# Design review: a minibinder against ParB

A surface that mixes acidic and greasy side chains poses an awkward problem for a binder. Covering nonpolar groups is usually favorable, but doing so can also strip water from the carboxylates beside them. The site considered here, on the chromosome partitioning protein ParB from Alphaproteobacteria, is such a surface, mostly helical with a short stretch of loop.

The target sequence, which may represent a single domain, is: MRIIDVPLNKIYVPTGKRKTLEPDKVETLAEDILENGLQVPIYVRLGKDRYVLVDGLHRVEAMKMLGEDMIEAKVVQAQKH

The starting design is a helical minibinder of 71 residues: SRRTLRRIFRRVIKLLVRAGNYRAVREVLRKARRLLGPEVLRRLEAYLEAVRRGDEGGEPAFEAIDESEED

Structure prediction before any mutation:
Amino acid sequence: MRIIDVPLNKIYVPTGKRKTLEPDKVETLAEDILENGLQVPIYVRLGKDRYVLVDGLHRVEAMKMLGEDMIEAKVVQAQKH
Amino acid sequence: SRRTLRRIFRRVIKLLVRAGNYRAVREVLRKARRLLGPEVLRRLEAYLEAVRRGDEGGEPAFEAIDESEED
Repeated sequence: MRIIDVPLNKIYVPTGKRKTLEPDKVETLAEDILENGLQVPIYVRLGKDRYVLVDGLHRVEAMKMLGEDMIEAKVVQAQKH
Repeated sequence: SRRTLRRIFRRVIKLLVRAGNYRAVREVLRKARRLLGPEVLRRLEAYLEAVRRGDEGGEPAFEAIDESEED
């Protein structure tokens, strides 16, 4: 799997995943990312005109909090497994 | 929130100064100016100076009350 930079505004977060958002984790992760950079890429799949988030909700929200435009992502296949 | 984000920047600046990583401090200050504006940047620079002097235990008071606005 290759790692690419993906525009944050092109990532769709499925409604069900948003329910798992923990604001305290986002804050802690934003501190870590600001200090050390993003250490683990998110996982996305290709959608019609955007990317669909597979894993990494807190990393996405932390990067948005820090005002970033792009995030490192691994592109995975559609969820067939 | 802007209050939470200011606290994050202060904590990260303190850690980077203690590590001696002033290149990273410069990058963090640039980001703070873009995200939070020049007034917040000025206050973060004052905080940086205090941390450099070794006053980090004595600087909670510059968490300004006028910075309590949220949204």

All structures and binding effects described here are computed, and would need confirming by experiment. Each variant is built on, and compared with, the working design, meaning the highest-ranked sequence up to that point.

## The binder's first and second helices

The first variant pairs V28I with L35I, both in the binder's second helix. The starting design cannot be placed reliably on ParB, so neither V28 nor L35 has an assignable partner. The predicted effect is negative. The variant's placement is also uncertain, leaving no contacts to explain the result, and the starting sequence remains the working design.

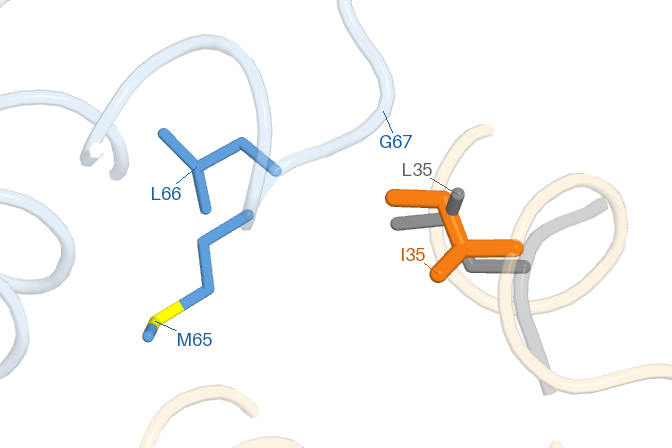
Binder mutation L35I is shown near target M65, L66 and G67, with the old side chain in gray, the new one in orange and the target's residues in blue. Throughout, dashed lines are the polar contacts of just the one model drawn; the text goes by what most predictions agree on, which may be fewer bonds.

In the binder's first helix, I8A and R11N together replace an isoleucine and an arginine whose contacts are likewise undefined. This pair is expected to reduce affinity and is dropped. No dependable binding mode emerges. The variant gives up both nonpolar surface and a positive charge, and either loss could matter.

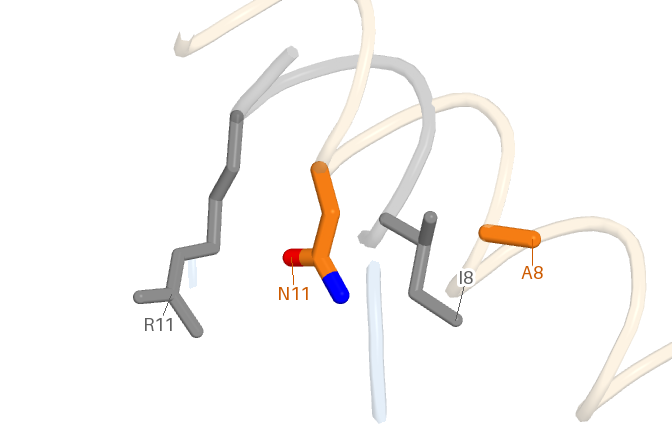
Binder mutations I8A and R11N are shown with the old binder overlaid on the new pose and no target residue close enough to draw.

L15R exchanges a first-helix leucine, again without an established partner, for arginine. The mutation is predicted to boost binding greatly, and it enters the working design. The binder now takes a defined position, with R15 forming salt bridges to target E31 and E35. These glutamates lie a helical turn apart, and a long side chain ending in a guanidinium group can span them, which probably helps fix the binder's register along the target helix.

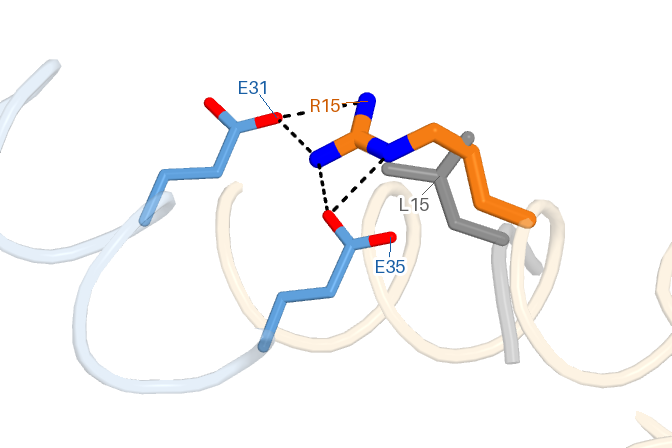
Binder mutation L15R is shown with target E31 and E35.

The next variant combines R11N and R15Y. In the working design, binder R11 lies against target E31 and pairs with its charge, while R15 bridges to E31 and E35. The predicted effect is strongly negative, so both arginines stay. The model no longer settles on a bound arrangement. Asparagine and tyrosine can form hydrogen bonds but cannot offset a carboxylate's charge, a likely cause of the loss, although the share of each mutation is unknown.

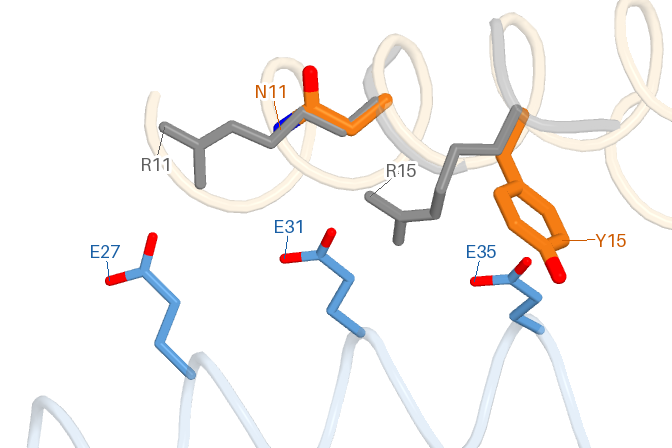
Binder mutations R11N and R15Y are overlaid on the earlier pose beside target E27, E31 and E35.

## The nonpolar patch and its acidic border

F9T puts threonine in place of a first-helix phenylalanine that rests on target L34. Affinity is expected to fall sharply, and F9 is retained. The threonine only grazes L34. Binder I8 picks up contacts with target A30 and M65, but binder T4 loses target E27 and binder L35 loses target L66. The small, polar side chain seems unable to cover L34, with consequences across the interface.

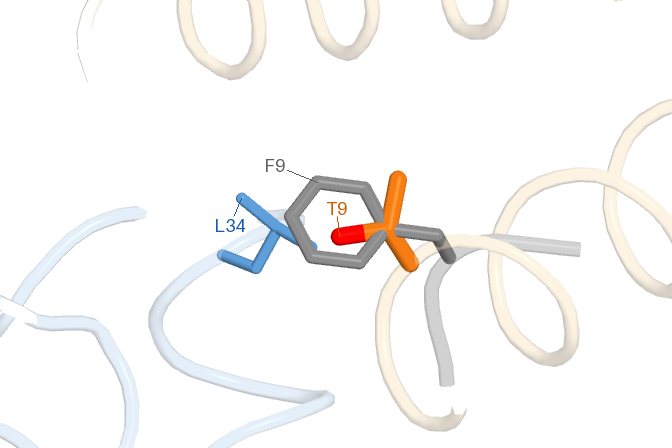
Binder mutation F9T is shown next to target L34.

One residue earlier, I8R replaces an isoleucine that lies against target E27 and E31. It is predicted to diminish binding severely and is not kept. The variant has no reliable placement. Although nearby glutamates might seem to invite an arginine, position 8 also sits close to target A30 and M65, and a long, charged side chain plausibly has too little room and too little water there.

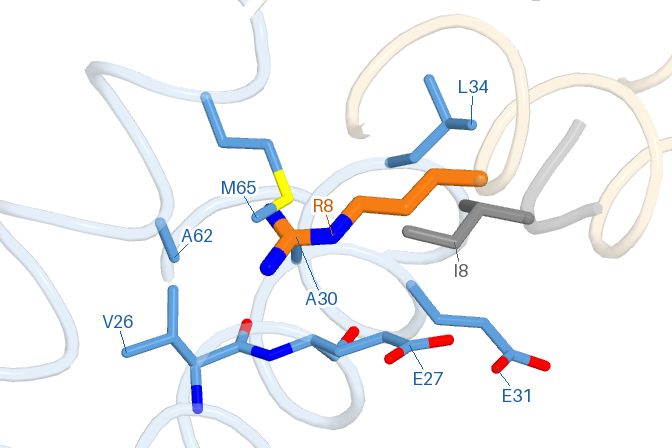
Binder mutation I8R is overlaid on the earlier pose among target residues including E27, A30, E31, L34 and M65.

L5F and F9I together move the aromatic ring one turn along the first helix. Beforehand, binder L5 contacts target M65 and F9 contacts target L34. The predicted effect is negative, leaving the working design unchanged. I9 still reaches L34, F5 meets target L66 instead of M65, and binder I8 gains M65. In the binder's second helix, K31 loses L34 and L35 loses L66. The redistributed bulk may disturb how that helix sits, but neither mutation can be blamed alone.

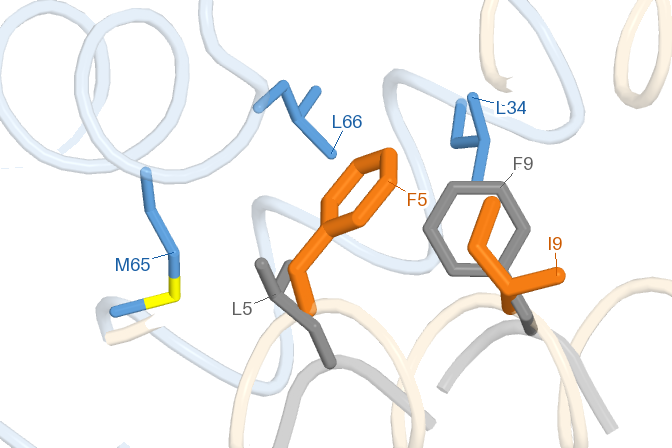
Binder mutations L5F and F9I are shown with target L34, M65 and L66.

L35E introduces an acid into the second helix, where binder L35 leans on target L66. This mutation is expected to reduce affinity, and the leucine stays. The new glutamate contacts target G67 in the adjoining loop instead. Losing a leucine-to-leucine contact is the likely cost, and extra negative charge near an acidic site may add to it.

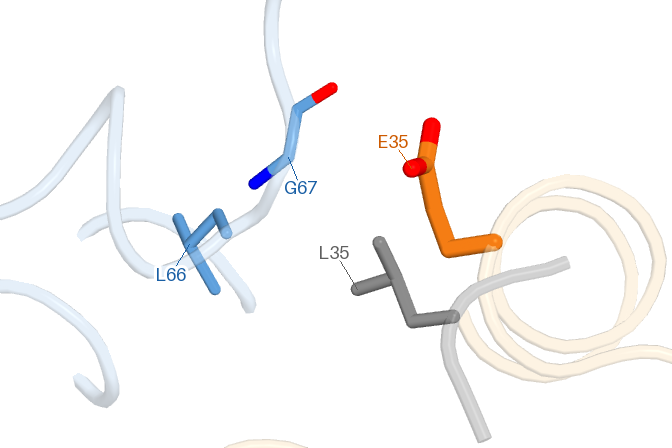
Binder mutation L35E is shown beside target L66 and G67.

## The face along target E27, E31 and E35

I8E places a glutamate at the binder position where isoleucine touches target E27 and E31. A large reduction in affinity is predicted, and the variant is set aside. Its bound position cannot be determined with confidence. Repulsion from the target's glutamates could contribute, but since arginine also fares badly here, the broader inference is that position 8 is poorly suited to long, charged side chains of either sign.

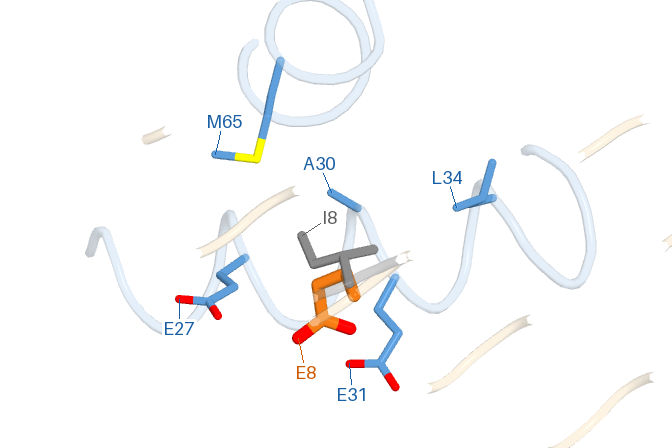
Binder mutation I8E is overlaid on the earlier pose with target E27, A30, E31, L34 and M65.

I8V shortens that same isoleucine, still lying against target E27 and E31, by one carbon. The predicted effect is positive, and V8 joins R15 in the working design. Valine keeps the same partners, so the contacts alone do not explain the gain. One possibility is that it preserves the branched, nonpolar character while fitting a tight space more comfortably.

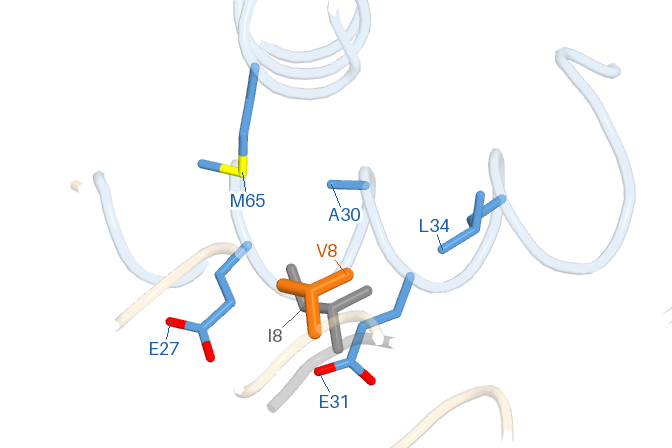
Binder mutation I8V is shown with target E27, A30, E31, L34 and M65.

A turn further along, V12R replaces a binder valine nestled among target E31, L34 and E35. Binding is predicted to diminish greatly, so V12 remains. The modelled complex loses its defined arrangement. Position 12 appears to sit directly against the target helix, where arginine would crowd the surface, whereas from position 15 it has room to reach the same glutamates.

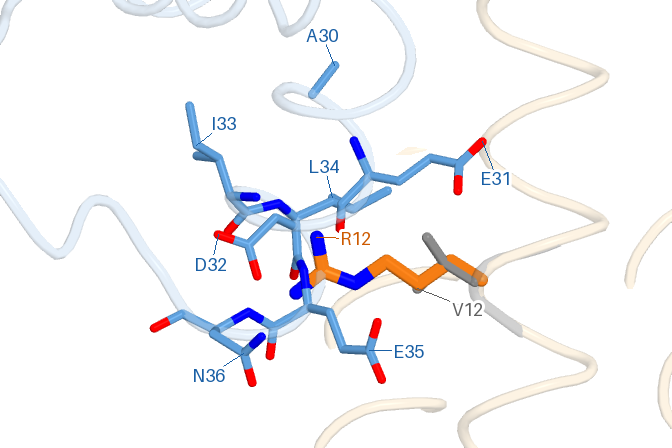
Binder mutation V12R is overlaid on the earlier pose along target A30 through N36, including E31, L34 and E35.

T4V and A24K alter the first and second helices, respectively. Binder T4 contacts target E27 and M65, while A24 has no consistent partner. Together they are expected to enhance affinity, and both are carried forward. V4 keeps the threonine's contacts, and K24 just brushes target L34 and E35. Swapping a hydroxyl for a methyl may suit the methionine, and lysine may add attraction to the acidic surface, but their contributions cannot be separated.

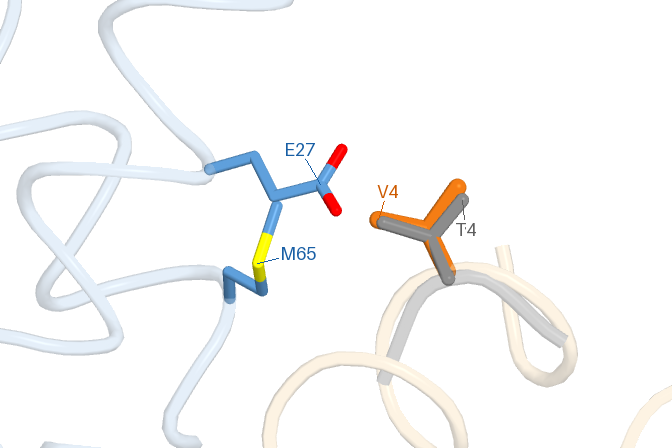
Binder mutation T4V is shown with target E27 and M65.

F9S substitutes serine for the binder phenylalanine that covers target L34. The predicted effect is negative by a wide margin, and the working design keeps F9. With serine, no trustworthy placement is obtained. Taken with F9T, this suggests that a small hydroxyl-bearing residue cannot supply the nonpolar surface that position 9 presents to L34.

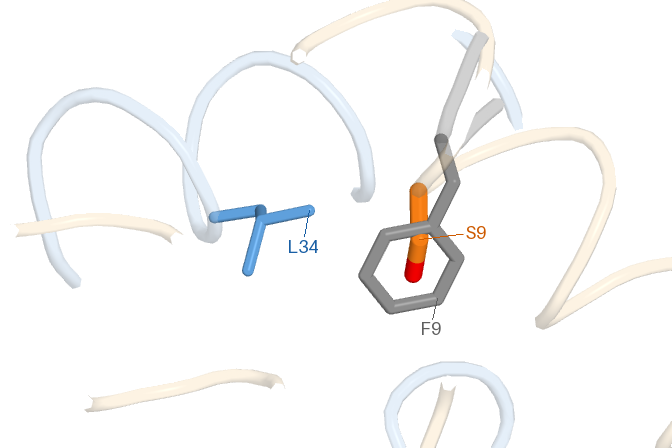
Binder mutation F9S is shown near target L34.

V12K puts lysine where binder V12 meets target E31, L34 and E35. It is expected to reduce affinity substantially and is not adopted. Once more the binder's position becomes uncertain. Lysine has a smaller head group than arginine yet also does poorly, supporting the inference that compact nonpolar packing matters more here than charge complementarity.

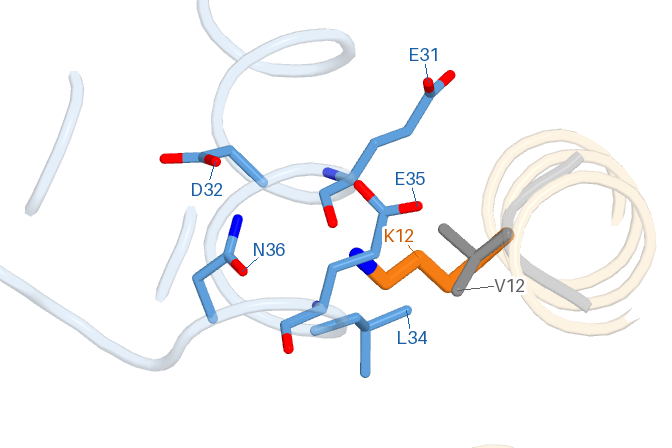
Binder mutation V12K is overlaid on the earlier pose with target E31, D32, L34, E35 and N36.

## The second helix and the loop after target L66

R34K in the binder's second helix comes with P60A in its fourth. Neither original residue maintains contact with ParB. The pair is predicted to boost binding, and both mutations enter the working design. The new residues make no steady contact either, so the interface offers no direct explanation. Alanine generally suits a helix better than proline and might stabilize the fold, but that is conjecture, and neither mutation is tested alone.

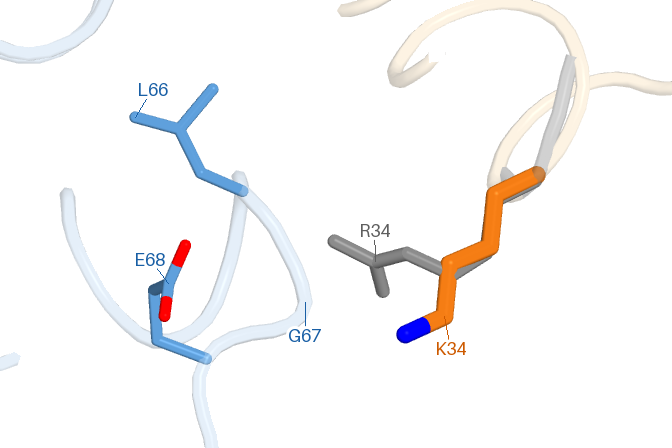
Binder mutation R34K is shown with target L66, G67 and E68.

V28L and L35I reshape the second helix's nonpolar face, where binder V28 rests on target L34 and binder L35 on target L66. The predicted effect is strongly negative, and neither is kept. L28 still meets L34, but I35 scarcely reaches L66. Binder K31 also loses both its packing against L66 and its hydrogen bond to that residue's backbone. Added bulk at 28, altered branching at 35, or both may ease the helix away from L66.

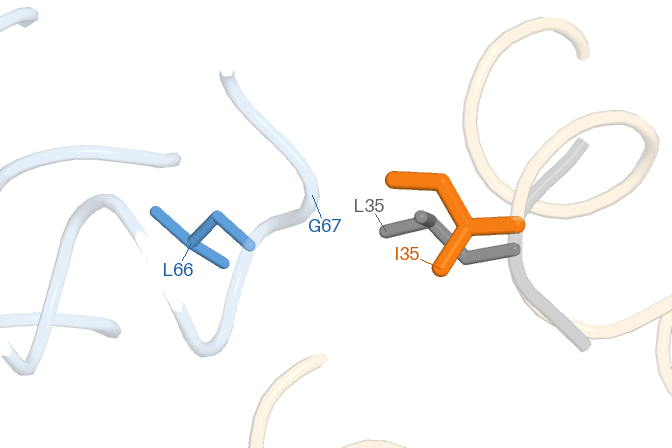
Binder mutation L35I is shown beside target L66 and G67.

## The interface as a whole

The best design of the series carries T4V, I8V, L15R, A24K, R34K and P60A. Its interface is modelled with confidence, and its predicted binding is far better than that of the starting design.

Its sequence is: SRRVLRRVFRRVIKRLVRAGNYRKVREVLRKARKLLGPEVLRRLEAYLEAVRRGDEGGEAAFEAIDESEED

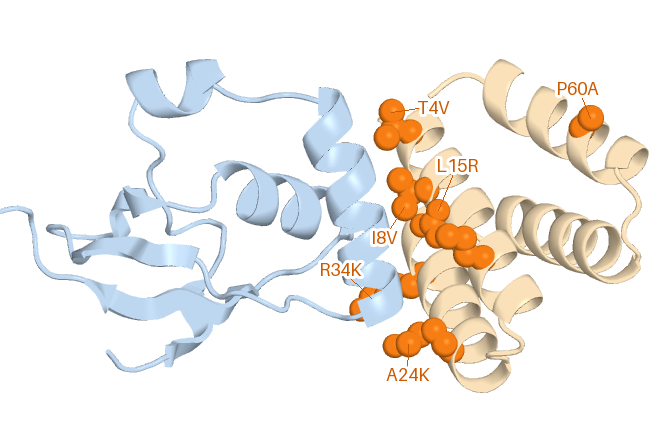
The whole final complex is shown with the target in pale blue, the binder in pale orange and the side chains that differ from the start as orange spheres.

The predictions favor a nonpolar strip on the binder's first helix, bordered by positive charge. In the final model, binder V4 contacts target E27 and M65, L5 contacts M65, V8 now lies against A30 and E31, F9 covers L34, and V12 fits among E31, L34 and E35. Alongside, binder R7 forms a salt bridge with target E27, R11 with E27 and E31, and R15 with E31 and E35. Single mutations give the clearest support to arginine at 15, compact valines at 8 and 12, and a large nonpolar side chain at 9.

On the second helix, the predictions favor keeping binder V28 against target L34 and binder L35 against target L66. Binder K24 rests on target E35. Binder K31 lies across target L34 and L66, hydrogen-bonds to the L66 backbone and pairs with E68, although its importance, like that of R7, is inferred from the model alone.

The changes to avoid, on these predictions, are charged residues at binder positions 8 and 12, small polar residues at 9, an acid at 35, and the joint removal of R11 and R15. Even paired nonpolar swaps at 5 and 9, or at 28 and 35, are expected to reduce affinity. This target appears to favor closely fitted nonpolar side chains where the helices meet, with basic side chains reaching its glutamates from the edge.